# Designing a minibinder for a Lactococcus mobilisation domain protein

The target is a bacterial mobilisation domain-containing protein from Lactococcus, possibly a single domain of it. Its binding site is a long, mostly helical surface that mixes aliphatic and aromatic side chains with polar and charged ones.

Target sequence: MPKNRKRKVHLNFYVNPDEEFIIREKAASCHKNLSDYLRMISIKGEIYEVNFHELDEFSKQLSQLRFEFNRIGNNINQVAKKVNLIDEVDQEDVEVLQDEMSDIQKNYRVLSRKVLKEVQTLIRELEE

The starting binder has 73 residues and two helices, and serves as the first working design.

Starting sequence: MSELEELLARVKKRKKELDERYKEVMESEDDEDGVVVIEEEVEILRKMVKLAIEFLKELEEIIEEKLKKKKKK

The predicted pose of the binder on its target:
């Protein structure tokens, strides 16, 4: 049983052929029909730009974290090589491990927060 | 729907594996005797760091592919 149409107001505007082509291509790239696309971009603003910016920021944060873990791994590997070759551990080795463990904790906290937050965002964007 | 559910399941599984390795790292802080103990701590740290790097690389590839598709369209 149809109740009320949720959208009862008709809006109109004129475009030239070049504008029509661009608008339709942008709607198609978002997998939206024309009405949905125009309504979304008009009400929410830069929907495409916002989604791209959020993903780009996430990618950059992941790259920085991977760089930090690579640095940590290299330092830990140097201690591992020394222990395997000399079979001795000195205070400097202990201090390196303590420093890298602290860095692991810091970077893990960032990763854990970002993954949880961004997974929720991805779920919202991928639900249809 | 199965593709999206599969992606989310993989991410959750990898995160759980990383959390387990991190728990091992935190537990290793309590052992501080001899070369054998240091070798075990180093291995625990290396395993956690390796998994973190692999997990981050996978996430970067997934996001990069999604960004590439949006730019091309």
């Amino acid at each position: 049983m149809p109740k009320n149409r949720k959208r009862k107001v008709h809006l109109n505007f004129y475009v030239n052929p070049d504008e029509e082509f661009i608008i339709r291509e942008k709607a198609a790239s978002c997998h939206k029909n024309l009405s949905d696309y125009l309504r979304m971009i008009s009400i929410k603003g830069e929907i495409y730009e916002v989604n791209f910016h959020e993903l780009d920021e996430f990618s950059k944060q992941l790259s920085q974290l991977r760089f930090e873990f690579n640095r940590i791994g290299n330092n830990i590997n140097q201690v591992a090589k020394k222990v395997n070759l000399i079979d001795e551990v000195d205070q400097e080795d202990v201090e390196v491990l303590q420093d890298e463990m602290s860095d692991i904790q810091k970077n893990y906290r960032v990763l854990s927060r970002k993954v949880l937050k961004e997974v929720q965002t991805l779920i919202r964007e991928l639900e249809e | 729907m199965s593709e999206l559910e599969e992606l989310l399941a993989r991410v959750k599984k990898r995160k759980k594996e990383l959390d387990e390795r991190y728990k091992e790292v935190m537990e290793s802080e309590d052992d501080e005797d001899g070369v054998v103990v240091i070798e075990e701590e180093v291995e625990i740290l290396r395993k956690m760091v390796k998994l973190a790097i692999e997990f981050l690389k996978e996430l970067e590839e997934i996001i990069e592919e999604k960004l590439k598709k949006k730019k091309k369209k």

All structures and binding outcomes here are computed from modelled interfaces, not measured.

## Trial 1: Met26→Thr

Problem: How would Met26→Thr, in the first helix, change the binder's engagement with the target?

Solution: It greatly weakens predicted engagement. Methionine rests against target Gln105, whereas the threonine variant cannot be placed reliably on the target. A short, β-branched side chain may lack the necessary reach or suit the helix less well. The working design keeps Met26.

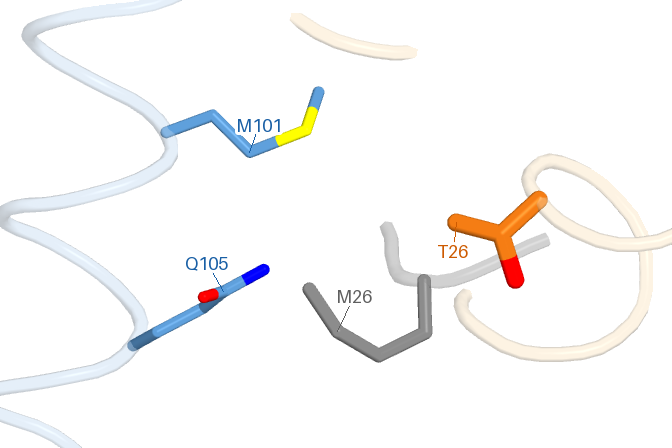
Met26→Thr near target Met101 and Gln105, with the old side chain gray, the new one orange and target residues blue. Each close-up shows one of several predicted models, with close polar atoms joined by dashes; the text follows the consensus of the predictions, so the two can differ.

## Trial 2: Glu39→Asp

Problem: Does Glu39→Asp, in the second helix, improve binding, or is it a liability?

Solution: It is a severe predicted liability. Glutamate touches target Val83 and lies near the like charge of target Asp87. With aspartate, no dependable binding arrangement emerges. Shortening the side chain probably sacrifices packing while retaining the repulsion, so Glu39 stays.

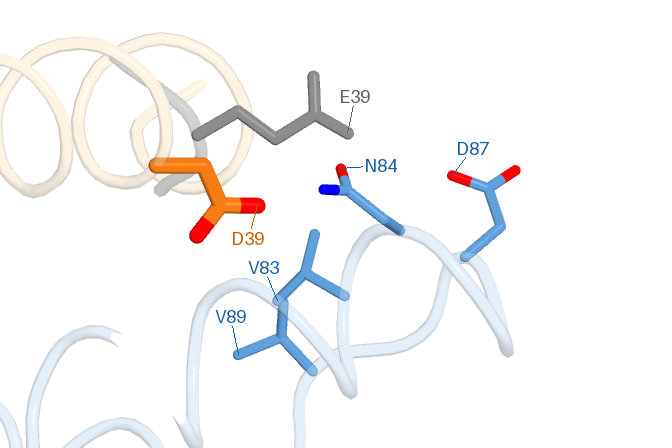
Glu39→Asp with target Val83, Asn84, Asp87 and Val89.

## Trial 3: Asp19→Thr

Problem: Is Asp19→Thr, in the first helix, tolerated without loss of affinity?

Solution: No, much of the predicted affinity is lost. Aspartate hydrogen-bonds to target Tyr108, but threonine finds no lasting partner and the binder shifts. The carboxylate may help position this design by accepting a bond from the tyrosine hydroxyl. Asp19 is retained.

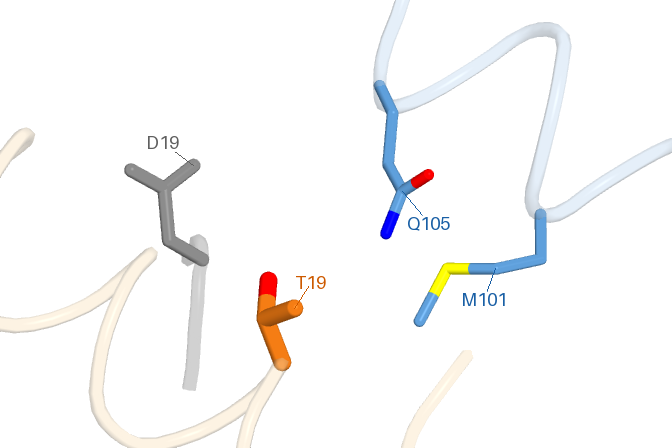
Asp19→Thr with target Met101 and Gln105.

## Trial 4: Arg46→Leu

Problem: Is Arg46→Leu, in the second helix, likely to harm binding?

Solution: Yes, it is predicted to be very harmful. Arginine lies against target Ile76 and hydrogen-bonds to target Asn77, while the leucine variant has no clear placement. Leucine offers hydrocarbon but no polar tip, which suggests that this spot needs both. Arg46 remains.

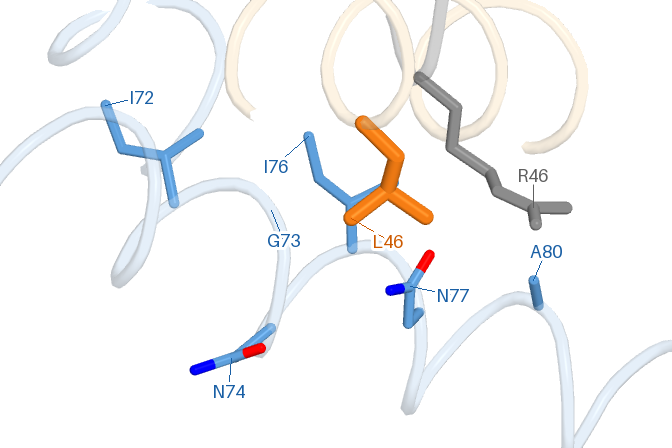
Arg46→Leu with target residues including Ile76 and Asn77.

## Trial 5: Tyr22→Ile

Problem: How would Tyr22→Ile, in the first helix, affect engagement?

Solution: Modelled engagement becomes far weaker. Tyrosine sits against target Ile104, Gln105 and Tyr108, and with isoleucine the binder's position becomes uncertain. Hydrophobicity alone apparently cannot replace the broad aromatic ring and its hydroxyl. The working design keeps Tyr22.

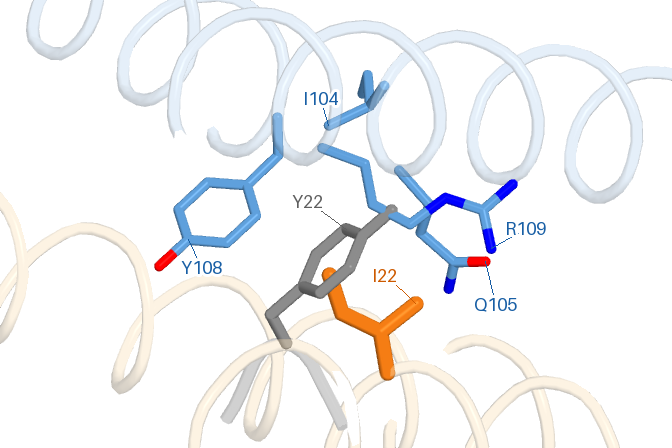
Tyr22→Ile with target Ile104, Gln105, Tyr108 and Arg109.

## Trial 6: Glu60→Asp

Problem: Is Glu60→Asp, in the second helix, an improvement or a liability?

Solution: It is computed to be a major liability. Glutamate contacts target Leu62, hydrogen-bonds to target Ser63 and forms a salt bridge with target Arg66. The variant adopts a different arrangement, in which aspartate only grazes target Leu111. Since the charge is unchanged, reach is the likely issue. Glu60 stays.

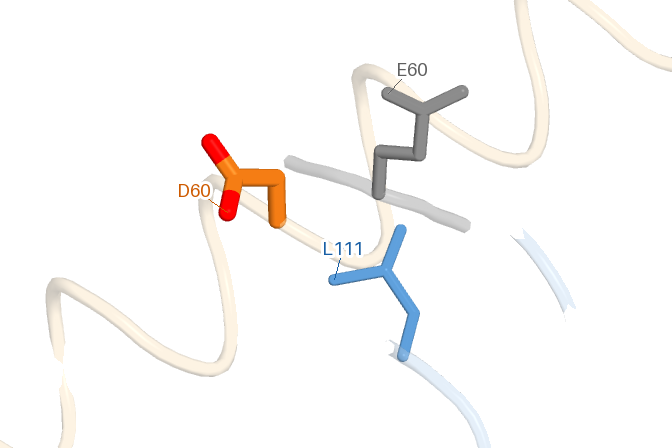
Glu60→Asp with target Leu111.

## Trial 7: Val42→Lys

Problem: Can the second helix accept Val42→Lys without losing affinity?

Solution: No, predicted affinity falls sharply. Valine nestles against target Ala80 and Leu97, whereas the lysine variant yields no convincing complex. Burying a long, charged side chain in this nonpolar patch is probably costly. Val42 is retained.

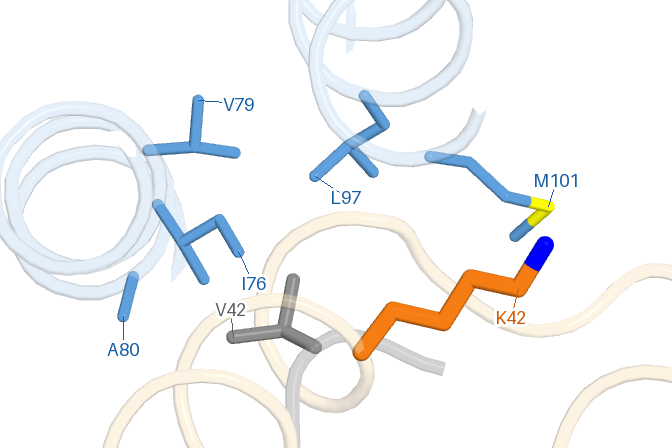
Val42→Lys with target Ile76, Val79, Ala80, Leu97 and Met101.

## Trial 8: Leu67→Lys

Problem: Is Leu67→Lys, late in the second helix, likely to be harmful?

Solution: No, it is predicted to be beneficial. Lysine keeps leucine's contacts with target Phe52 and Leu55 and adds a salt bridge to target Asp56. Its hydrocarbon stem seems to do leucine's job while its charged tip gains a partner.

Elsewhere, binder Ile38, Val42 and Phe55 pick up target Gln98, Met101 and Val119, respectively. Binder Lys15 leaves target Ser112 and binder Leu18 leaves target Tyr108, so those contacts appear dispensable. Lys67 enters the working design.

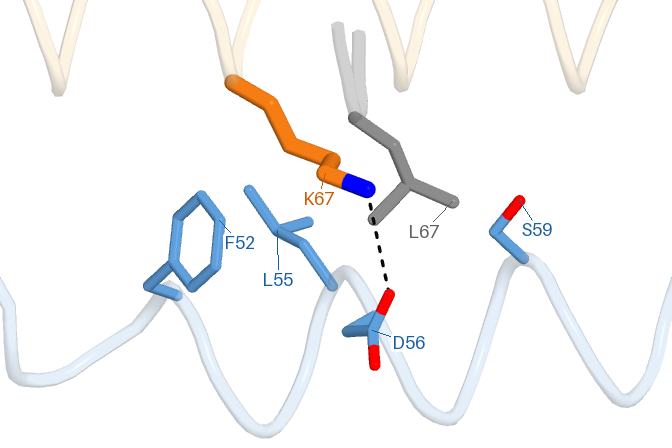
Leu67→Lys with target Phe52, Leu55, Asp56 and Ser59.

## Trial 9: Tyr22→Lys

Problem: What would Tyr22→Lys, in the first helix, do to engagement?

Solution: It is expected to weaken engagement greatly. In the working design, tyrosine leans on target Gln105. Lysine meets target Val94 instead as the binder shifts, and binder Arg46 loses target Ile76. Together with the isoleucine result, this suggests that the ring helps seat the binder. Tyr22 stays.

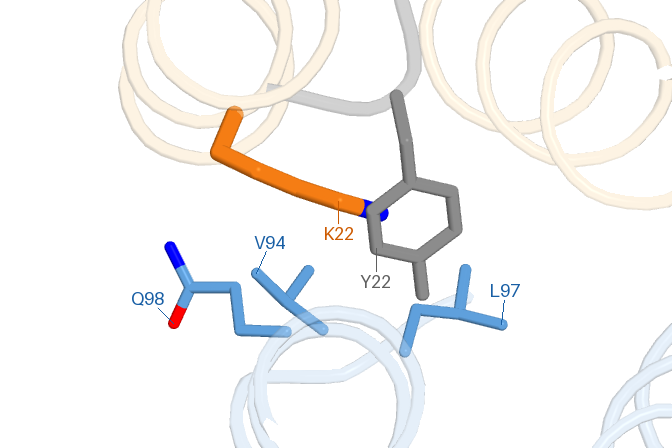
Tyr22→Lys with target Val94, Leu97 and Gln98.

## Trial 10: Leu56→Gly

Problem: Does Leu56→Gly, in the second helix, help binding or hinder it?

Solution: It badly hinders predicted binding. Leucine fits among target Leu65, Arg66, Phe69 and Val115, while glycine merely brushes target Leu62 and Arg66. Removing the side chain probably leaves a cavity and loosens the helix. New contacts near the binder's N-terminus do not compensate, and Leu56 remains.

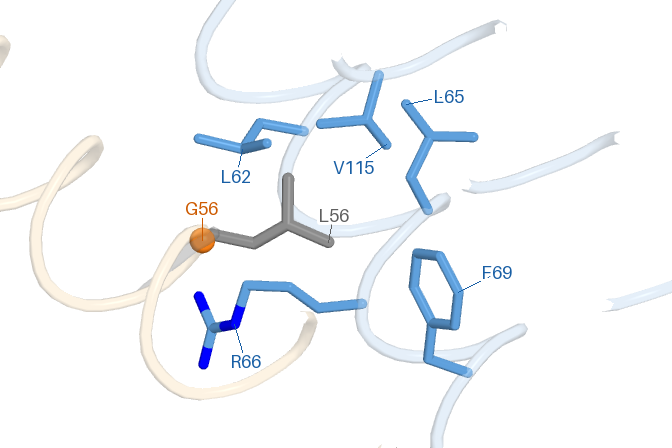
Leu56→Gly with target Leu62, Leu65, Arg66, Phe69 and Val115.

## Trial 11: Ala52→Phe

Problem: Is Ala52→Phe, midway along the binder's second helix, tolerated without loss of affinity?

Solution: Yes, and predicted affinity even improves. Alanine reaches only target Phe69. Phenylalanine keeps that contact and extends to target Tyr108, Ser112, Val115 and Leu116, apparently filling a largely hydrophobic space that alanine leaves empty.

Binder Leu4, Lys15 and Leu45 also gain contact with target Ile123, Leu116 and Tyr108, respectively. The working design now carries Ala52→Phe + Leu67→Lys.

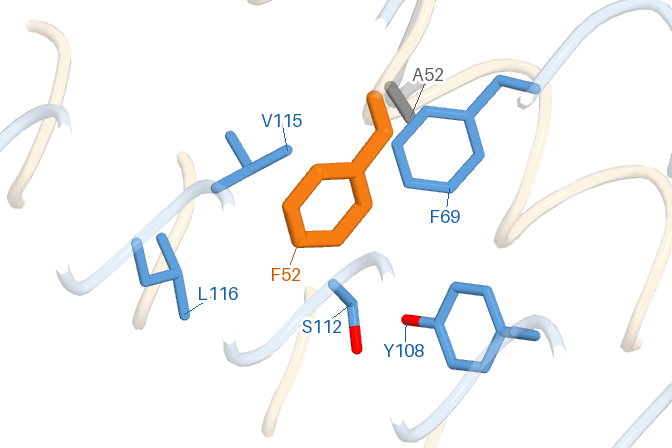
Ala52→Phe with target Phe69, Tyr108, Ser112, Val115 and Leu116.

## Trial 12: Leu45→Gln

Problem: How would Leu45→Gln, in the second helix, change engagement?

Solution: It leaves predicted engagement about the same. Leucine touches target Ile76, Gln105 and Tyr108. Glutamine exchanges target Tyr108 for Met101 and hydrogen-bonds to target Gln105 and the backbone of target Met101. These bonds may just offset the cost of burying an amide. Leu45 is kept.

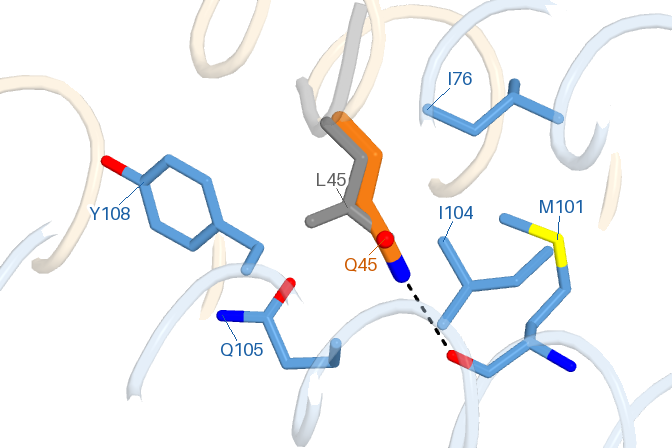
Leu45→Gln with target Ile76, Met101, Ile104, Gln105 and Tyr108.

## Trial 13: Lys15→Pro

Problem: Does Lys15→Pro, within the first helix, improve binding, or is it a liability?

Solution: It is a large predicted liability. Lysine lies along target Leu116, whereas proline only skims target Met101 and Gln105 in a shifted complex. Binder Leu8 and Tyr22 also lose target Ile123 and Gln105, respectively. Proline cannot donate a backbone hydrogen bond and probably distorts the helix. Lys15 stays.

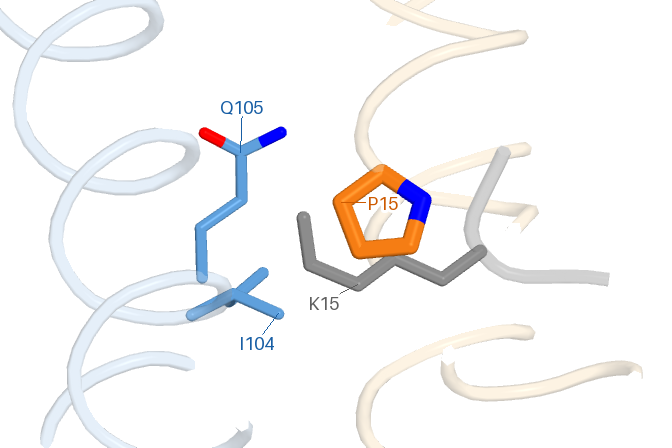
Lys15→Pro with target Ile104 and Gln105.

## Trial 14: Leu8→Tyr

Problem: Can the first helix take Leu8→Tyr without loss of affinity?

Solution: Yes, computed affinity is essentially unchanged. Leucine contacts target Ile123. Tyrosine also reaches target Leu116, Val119 and Gln120, and hydrogen-bonds to the backbone of that Leu116. The contacts do not explain why this wider footprint brings no gain. The working design retains Leu8.

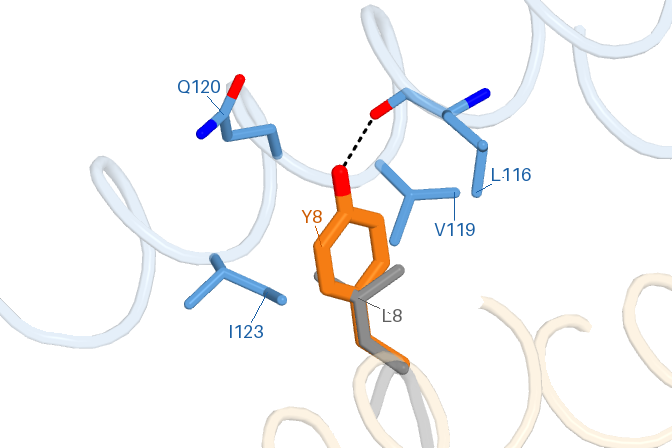
Leu8→Tyr with target Leu116, Val119, Gln120 and Ile123.

## Trial 15: Lys71→Leu

Problem: Is Lys71→Leu, near the binder's C-terminus, likely to harm binding?

Solution: No, it is predicted to be neutral. Both side chains rest against target Phe52, suggesting that either can supply the hydrocarbon surface and that the charge matters little here. Lys71 remains.

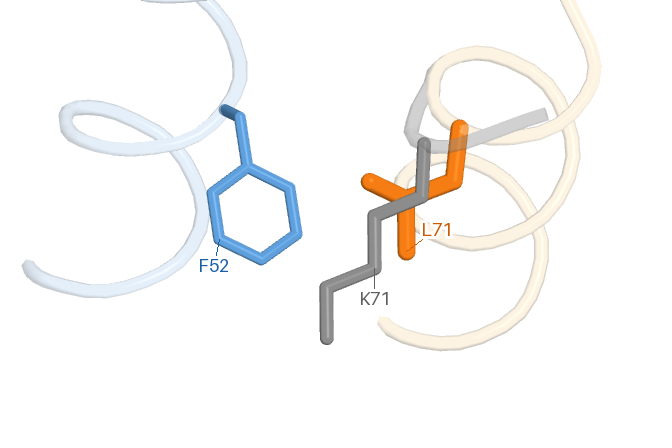
Lys71→Leu with target Phe52.

## Trial 16: Lys57→Thr

Problem: How would Lys57→Thr, in the second helix, alter engagement?

Solution: Modelled engagement hardly changes. Either residue makes only glancing contact with target Arg66, so the position seems peripheral. Binder Glu60 gains a hydrogen bond to target Ser63 without evident benefit. Lys57 is kept.

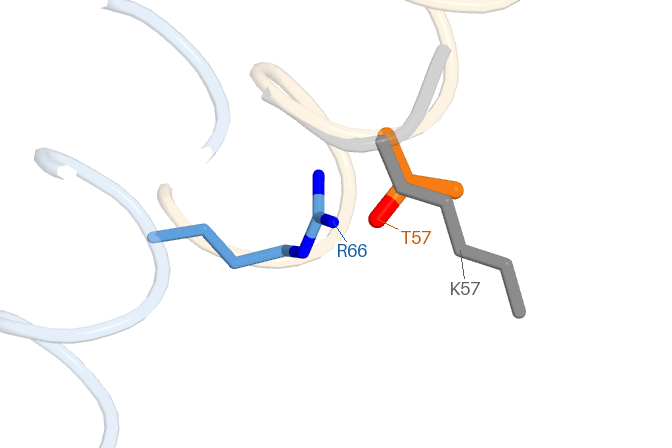
Lys57→Thr with target Arg66.

## Trial 17: Val42→Asn

Problem: Is Val42→Asn, in the second helix, a gain for binding or a liability?

Solution: Neither; the predicted effect is neutral. Valine now touches target Ile76 and Met101. Asparagine keeps the methionine contact and hydrogen-bonds to the isoleucine's backbone. Lysine's poor result, although in an earlier design, therefore probably reflects length or charge more than polarity itself. Val42 stays.

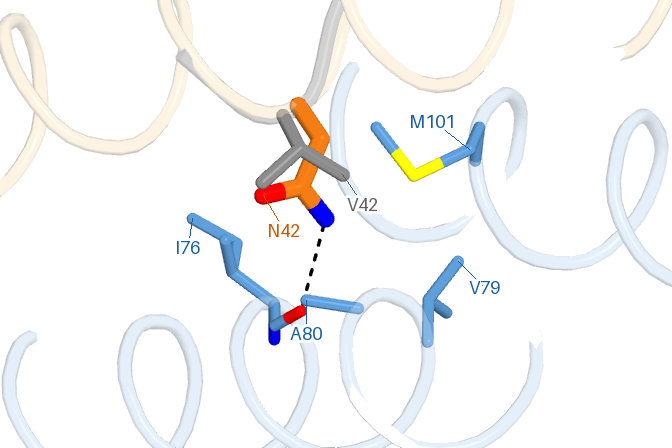
Val42→Asn with target Ile76, Val79, Ala80 and Met101.

## The final design

The best design carries Ala52→Phe + Leu67→Lys. It is predicted to bind far better than the starting binder, and its interface is modelled with confidence.

Final sequence: MSELEELLARVKKRKKELDERYKEVMESEDDEDGVVVIEEEVEILRKMVKLFIEFLKELEEIIEEKKKKKKKK

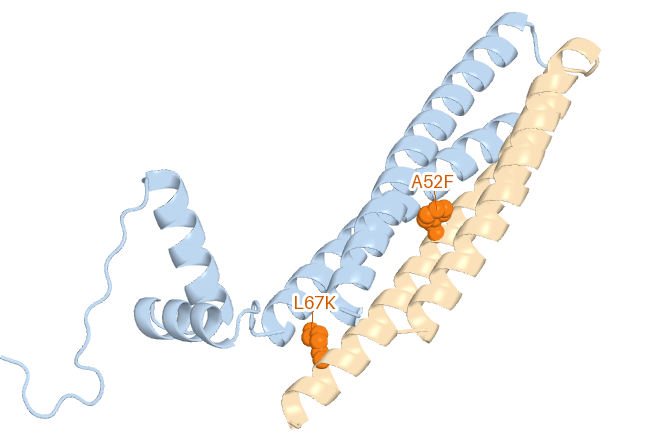
The final complex, with the target pale blue, the binder pale orange and the side chains of Ala52→Phe + Leu67→Lys as orange spheres.

## What this target wants from a binder

The predictions favor an interface carried mainly by the binder's second helix. At its center, they call for a large aromatic residue at binder position 52 and a substantial hydrophobic one at 56, both meeting target Phe69 and Val115.

Around that core, they favor long side chains that combine packing with a polar tip: binder Arg46 for target Asn77, binder Glu60 for target Arg66, and binder Lys67 for target Asp56. On the first helix, Tyr22 is preferred to either replacement tried. Binder Asp19 and Met26 are also worth keeping, although neither has a steady target contact in the final model.

Binder position 42 accepts compact, uncharged residues, and positions 8, 45, 57 and 71 each tolerate the alternative tried, so added hydrogen bonds alone do not ensure better predicted binding. The predictions argue against shortening the binder's glutamates at 39 and 60, placing lysine at 42, stripping the side chain from 56, or putting proline inside the first helix.